Interviewer: This site mixes lysines and arginines with methionines and aromatic rings, so a binder must accommodate positive charge and greasy surface side by side. The target is an Asgard group bifunctional DNA-formamidopyrimidine glycosylase/DNA-(apurinic or apyrimidinic site) lyase, a DNA repair enzyme.

Its sequence is: MPEGPEVECVKNALQKLVGEKIKKIGLTEQSQKYKKYQGKSKQFEYFIGKTIRKITRYGKYLVWEFDSKKVILNHLGMTGMWYLSNNGEDIKSATHPKLFIETVSGINAVFSDIRNFGQLRIFNNLSEIKKYSPIKDLGIDGLTLPFPTELFIKKLDEKKYVNKQIANILLDQKLVAGIGNIYKSESLHLAKIDPRKIVKNLSLEEKKRLASAISQILQKAVKSGGSSISTYRLPSGEEGSGQQWHQVYRKQYCANCNSKIEKIIQNKRTTYFCPKCQK

The starting 90-residue minibinder is: QDFFDKYKNKKDFYKLLKIIGDVFKDDFGMEDEFEDVDAEFLEHLFGEDLKEELSGKKTKEEFIDALIEFLKDMFEIDFSKYRDFLEKKL

This is the structural model for those sequences.
Amino acid sequence: MPEGPEVECVKNALQKLVGEKIKKIGLTEQSQKYKKYQGKSKQFEYFIGKTIRKITRYGKYLVWEFDSKKVILNHLGMTGMWYLSNNGEDIKSATHPKLFIETVSGINAVFSDIRNFGQLRIFNNLSEIKKYSPIKDLGIDGLTLPFPTELFIKKLDEKKYVNKQIANILLDQKLVAGIGNIYKSESLHLAKIDPRKIVKNLSLEEKKRLASAISQILQKAVKSGGSSISTYRLPSGEEGSGQQWHQVYRKQYCANCNSKIEKIIQNKRTTYFCPKCQK
Amino acid sequence: QDFFDKYKNKKDFYKLLKIIGDVFKDDFGMEDEFEDVDAEFLEHLFGEDLKEELSGKKTKEEFIDALIEFLKDMFEIDFSKYRDFLEKKL
Repeated sequence: MPEGPEVECVKNALQKLVGEKIKKIGLTEQSQKYKKYQGKSKQFEYFIGKTIRKITRYGKYLVWEFDSKKVILNHLGMTGMWYLSNNGEDIKSATHPKLFIETVSGINAVFSDIRNFGQLRIFNNLSEIKKYSPIKDLGIDGLTLPFPTELFIKKLDEKKYVNKQIANILLDQKLVAGIGNIYKSESLHLAKIDPRKIVKNLSLEEKKRLASAISQILQKAVKSGGSSISTYRLPSGEEGSGQQWHQVYRKQYCANCNSKIEKIIQNKRTTYFCPKCQK
Repeated sequence: QDFFDKYKNKKDFYKLLKIIGDVFKDDFGMEDEFEDVDAEFLEHLFGEDLKEELSGKKTKEEFIDALIEFLKDMFEIDFSKYRDFLEKKL
């Protein structure tokens, strides 16, 4: 599943569309094979003739704003991908197209989704997006610069977190938005923290190291174009390179010290860690 | 009373969604990619549509039939091979 950094990279690539006027937009014929898209094409006609004003990221969500009231919420799910084509070229790489956009200037954009775990929803206005619980309740954006270390530490001290294992709460989007299973494991490795450690047993120094590690890992992931483990690709069709610098995620040996990586299940999630580096 | 009444409240509906998540993890065979597919994610993806589809089903058999058909319509995958699994978990 694309995590915050991958969604940020997609957002950045989609900036080419900001300022563009919509010539054509609609759900594809392929999308109508699936119940979640059936009978919903007419809703997208609202955006014909509108100008794209802003494409913003909230955690793992994208929000498309226009010179109108209605907005589009998008989640990439597992296999959701945006493809961009310049100069009116067909987007042949989009094998499972769901939504097609053509701008007046001739830019084509296609949302493709092989497994249908992605979301495309129209909200009546941005205020409705801000009230939508998966966005309303988001914690610290992990890509905030400077990362709010003092706020993060304060949140870790809340009663709902203090008796839980650190690895489990890093996945809580109400604590830090945009961390998924890849960057959970990578952040804990860089911070040299055992994923089983209970939050109340973390020292102040360990909490500061974790805050720093989260920010460094997520920023490095964005700089690398995201991590292409399976299906994630940039809108250009290129792979991200983040997987090339991973230290523990799906590794047999620690990239830092060459010790055998341990794999454990925590709250139905696989955590990868180096028992030599992480205490 | 409908069989779905067993799953109407939030806690029990989340148990149903967790069972569905386990089917996805087993069928797709890419466990790490599906680690983020939890009950909250599935609720936002299709929770209301699922409630609508399953409402009014009187028996466990009708409920499982409707669930398999719903997932087939949603994902174009025949989950009928999981009928015995669903019989045990539901």

How are its mutants judged?

Designer: All the structures and binding outcomes here come from computational prediction, and none is measured. Each mutant is compared with the parent, meaning the best design so far.

Interviewer: What does E76→L do, in the binder loop after helix 6?

Designer: The modelled interface improves greatly, and this mutant becomes the parent. The glutamate lies against target K33 and Y34 and hydrogen-bonds to Y34. Leucine gives up that bond but keeps both neighbours, which suggests that the lysine's carbon chain and the tyrosine ring prefer a nonpolar partner. Elsewhere, binder D32 gains a hydrogen bond to target T270, binder H44 loses one to target Y132, and binder K25 no longer sits near the like charge of target R269.

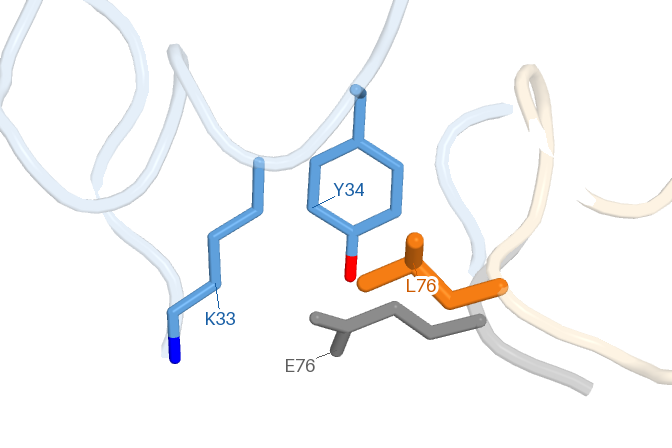
E76→L beside target K33 and Y34, with the old side chain gray, the new one orange and target residues blue. Throughout, dashed lines are the polar contacts of just the one model drawn; the text counts only contacts that most of the models share.

Interviewer: And F41→I, in helix 4?

Designer: Predicted affinity is far lower. The parent's phenylalanine rests against target H75, G77 and F117. The mutant cannot be placed reliably on the target, so its contacts are unknown, but a shorter, branched side chain may fail to fill the ring's space.

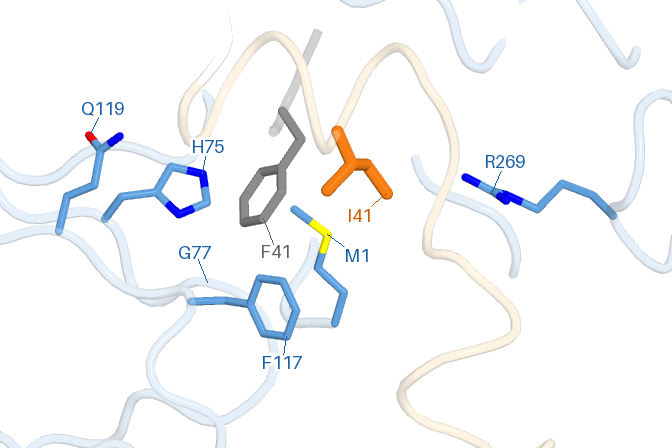
F41→I with target M1, H75, G77 and F117.

Interviewer: What about L45→E, a turn further along?

Designer: It is expected to hurt badly. Leucine touches target F117, whereas glutamate yields no trustworthy bound arrangement. A plausible cause is the cost of stripping water from a carboxylate to set it against a nonpolar ring.

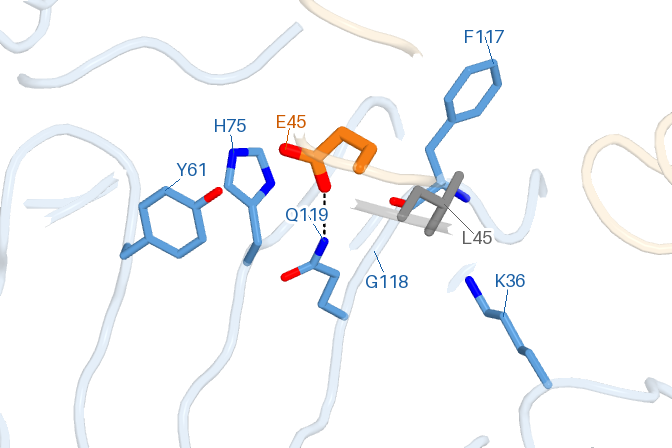
L45→E near target K36, F117 and Q119.

Interviewer: How does D36→E fare in helix 3?

Designer: It is inferior by the score. Aspartate contacts target M1 and forms a salt bridge with target R269. Glutamate still meets M1 but pairs with target K60 instead, while binder V37 loses target M78. The charge is unchanged, so the extra length probably steers the acid into a less useful arrangement.

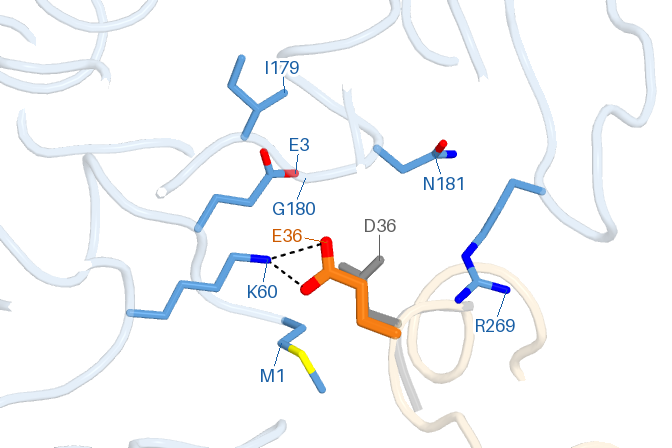
D36→E among target M1, K60 and R269.

Interviewer: What happens with L45→F?

Designer: The modelled interface deteriorates sharply. Phenylalanine retains target F117 and also reaches target K36 and N116. However, binder F41 loses target H75, binder F70 loses target K35, and binder D32 loses its hydrogen bond to target T270. The larger ring seems to win local contacts by disturbing the wider fit.

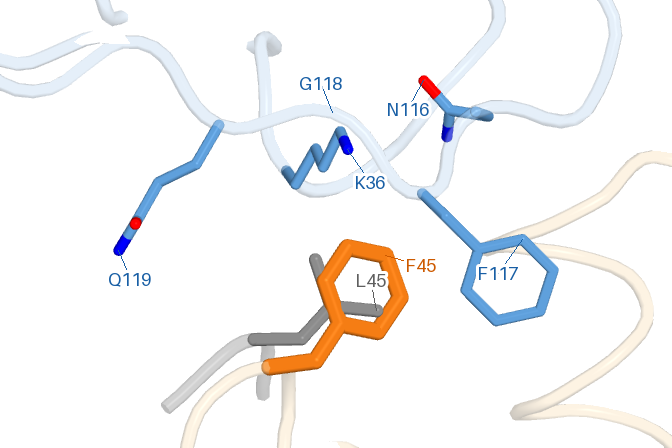
L45→F alongside target K36, N116 and F117.

Interviewer: And E33→Y, in helix 3?

Designer: This substitution is predicted to impair binding severely. Glutamate touches target M78 and hydrogen-bonds to target S230. Tyrosine spreads across target M1, M78, I229 and S230 without that bond. Nearby, binder E35 loses its hydrogen bonds to target N181 and T270 and approaches the negative charge of target E3. The added packing apparently cannot repay the damage to this polar network.

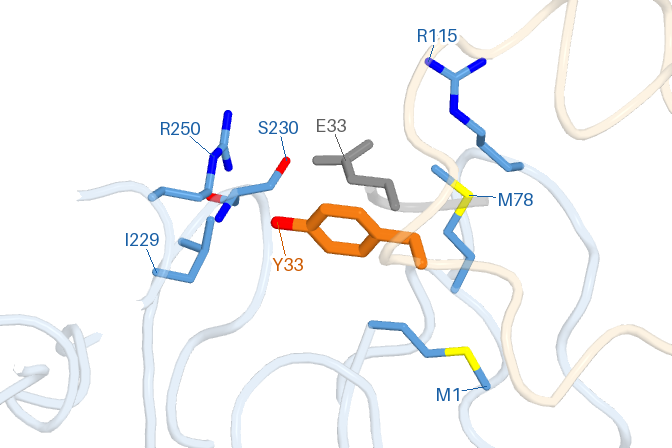
E33→Y with target M1, M78, I229 and S230.

Interviewer: What does K18→D do in helix 2?

Designer: Predicted affinity is higher, so D18 joins L76 in the parent. The lysine has no consistent partner, and the aspartate only grazes target K268. With so little direct contact, the likely explanation is electrostatic: an acid replaces a positive charge near a basic surface.

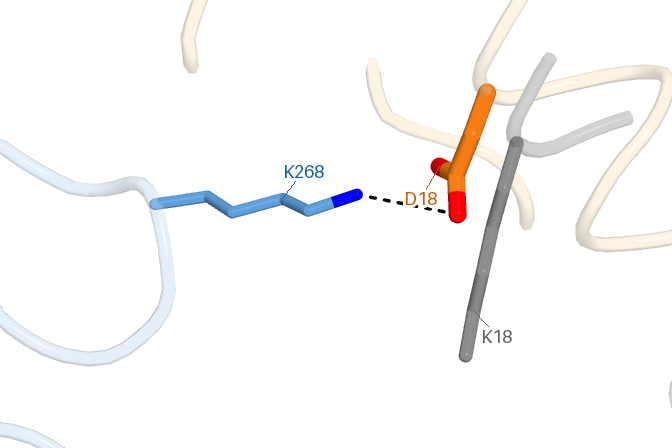
K18→D and target K268.

Interviewer: How about L42→H, in helix 4?

Designer: The mutant is far inferior by the score. Leucine just brushes target F117, while histidine settles against it. Meanwhile, binder D36 and D38 lose their salt bridges to target R269, with D36 turning to target K60, and binder V37 moves from target M78 to M1. A polar ring here may displace the neighbouring acidic stretch.

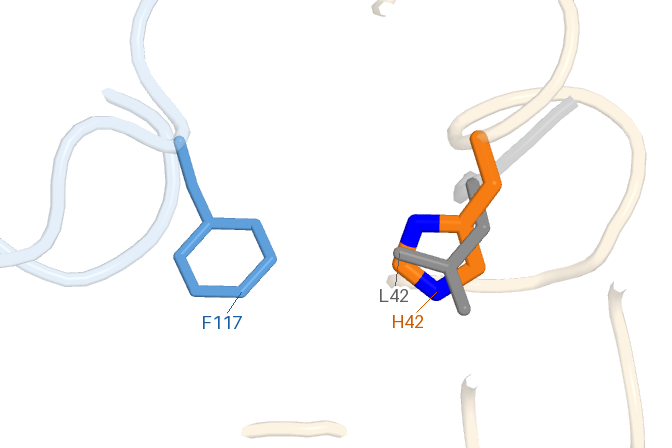
L42→H beside target F117.

Interviewer: And H44→W, on the same helix?

Designer: That is expected to hurt. Histidine leans on target P134. Tryptophan instead contacts target Y61, H75, Q119 and Y132, with a hydrogen bond to Y132. These contacts look attractive and do not explain the result.

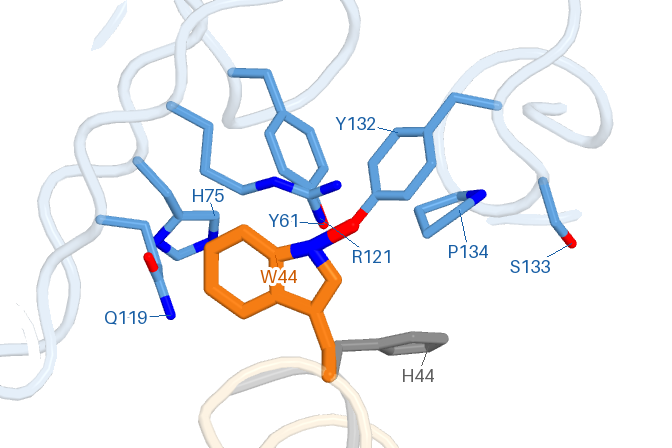
H44→W among target Y61, H75, Q119, Y132 and P134.

Interviewer: What comes of L45→Y?

Designer: Predicted affinity is much lower. In this parent, leucine meets target F117 and Q119. Tyrosine keeps both and adds hydrogen bonds to target K36 and the backbone of target N116, but binder M74 loses target K35. As with phenylalanine, an aromatic ring here appears to unsettle helix 6.

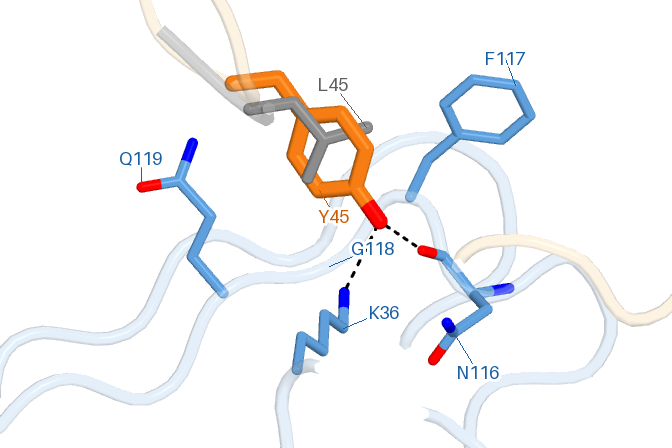
L45→Y with target K36, N116, F117 and Q119.

Interviewer: What does L76→E do in the current parent?

Designer: The modelled interface deteriorates markedly. Leucine covers target K33 and Y34, while glutamate holds only Y34, and binder D73 and M74 both lose target K35. This reversal supports the idea that a nonpolar residue helps seat this end of the binder.

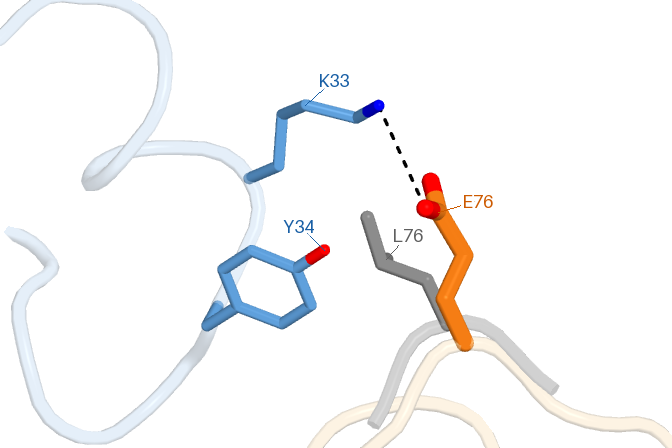
L76→E next to target K33 and Y34.

Interviewer: And F41→M?

Designer: It is predicted to impair binding. Phenylalanine here contacts target M1, H75 and F117. Methionine keeps M1 and F117 but exchanges H75 for target G77, and binder D32 picks up target Y249. A flexible chain may follow the ring's outline better than isoleucine does, while still lacking its broad, flat face.

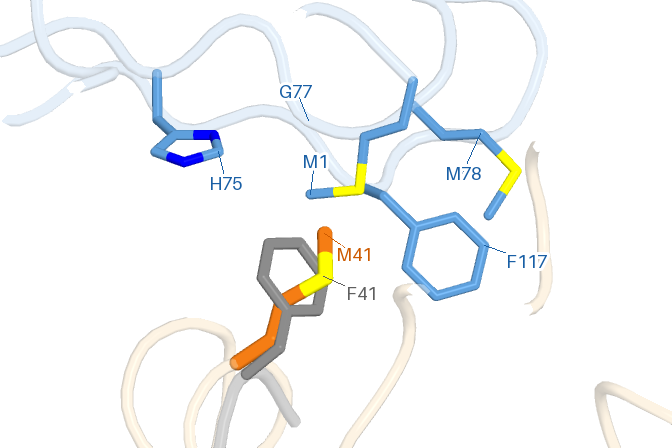
F41→M amid target M1, H75, G77 and F117.

Interviewer: How does E33→W compare with the parent?

Designer: Its predicted affinity is lower. In this parent, glutamate hydrogen-bonds to target S230 and forms a salt bridge with target R250. Tryptophan trades both for contact with target M1. Together with the tyrosine mutant, this suggests that polar pairing matters more here than aromatic bulk.

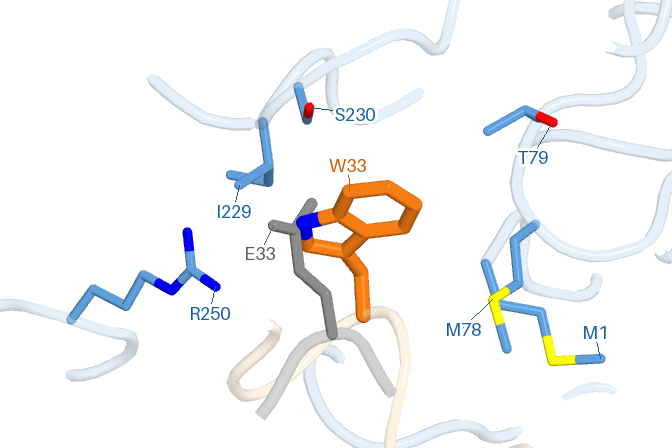
E33→W near target M1, S230 and R250.

Interviewer: What about its neighbour, D32→W?

Designer: The modelled interface deteriorates. Aspartate makes a salt bridge with target R250 and a hydrogen bond to target Y272. Tryptophan lies against target M78 and F117 instead. Other binder residues already cover that patch, so the gain probably falls short of the lost polar contacts.

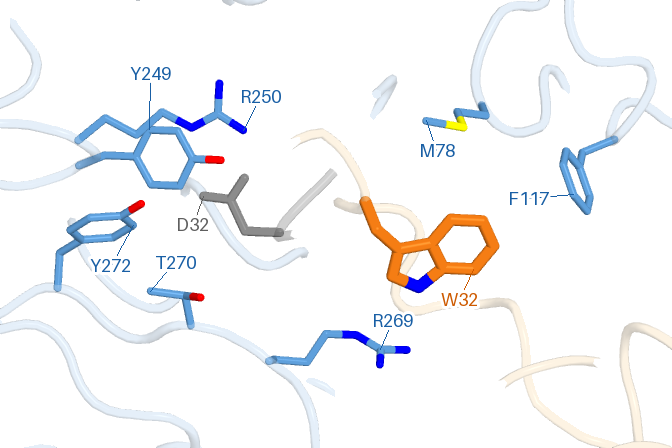
D32→W with target M78, F117, R250 and Y272.

Interviewer: And M30→E, in the loop before helix 3?

Designer: Predicted affinity is essentially unchanged, and the parent keeps methionine. That side chain only skims target R115 and S230, and glutamate finds no lasting partner. Extra negative charge alone does not seem to be enough.

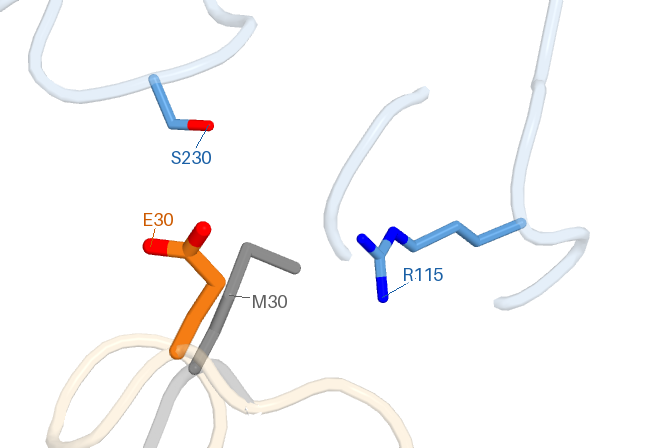
M30→E near target R115 and S230.

Interviewer: What does F34→M do, within helix 3?

Designer: It is predicted to improve binding, and M34 is carried forward with D18 and L76. Phenylalanine contacts target M78, R115 and F117, while methionine keeps just M78 and F117. Its flexibility may allow an easier fit against those nonpolar side chains, though the contacts alone do not establish why.

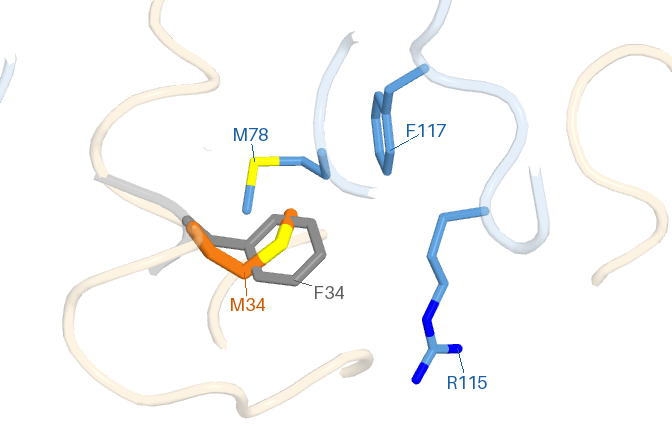
F34→M beside target M78, R115 and F117.

Interviewer: With M34 in place, how does H44→W fare?

Designer: It is again inferior by the score. Tryptophan leaves histidine's partner, target P134, for target Y61, H75 and Q119, and hydrogen-bonds to target Y61 and Y132. Binder D32 and E35 lose hydrogen bonds to target Y249 and N181 respectively, and binder V37 loses target M78. The large ring may be awkward to accommodate, although these losses do not appear in the earlier H44→W mutant.

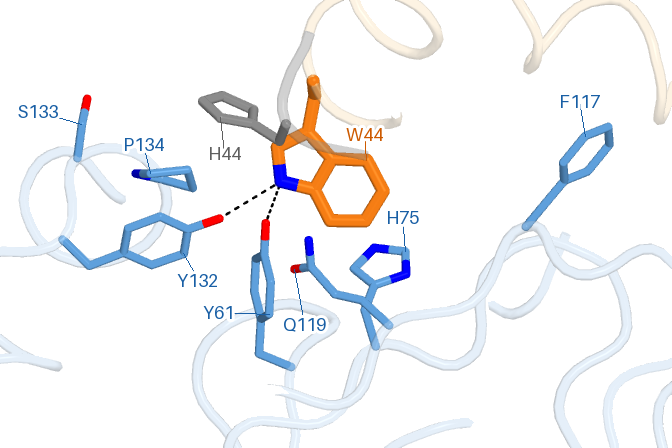
H44→W with target Y61, H75, Q119, Y132 and P134.

Interviewer: Which design stands best overall?

Designer: The one carrying K18→D + F34→M + E76→L. It is far superior to the start by the score, and its interface is predicted with confidence.

Its sequence is: QDFFDKYKNKKDFYKLLDIIGDVFKDDFGMEDEMEDVDAEFLEHLFGEDLKEELSGKKTKEEFIDALIEFLKDMFLIDFSKYRDFLEKKL

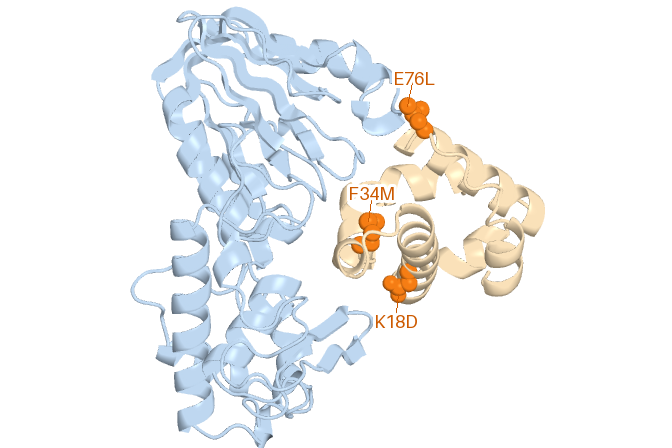
The whole final complex, with the target pale blue, the binder pale orange and side chains that differ from the start as orange spheres.

Interviewer: So what does this target want from a binder?

Designer: The predictions favor a closely fitted nonpolar centre. Binder F24, F28, M34, V37, F41, L45 and F75 gather around target F117, with M34 and V37 also covering target M78. Among the side chains compared, the binder does best with methionine at 34, phenylalanine at 41 and leucine at 42 and 45. At the edge, leucine at 76 is strongly preferred to glutamate against target K33 and Y34.

Beside that centre, they favor acids with specific partners. Binder D32 and E33 pair with target R250, binder D36 and D38 with target R269, and binder D18, in the final model, with target K268. Binder E35 hydrogen-bonds to target N181 and T270, though no substitution tests it directly.

They argue against aromatics at binder positions 32, 33 and 45, a longer acid at 36, histidine at 42, tryptophan at 44 and glutamate at 45. Bigger side chains often touch more of this target and still lower predicted affinity, so the favored binder fits the nonpolar patch while keeping its acids on their partners.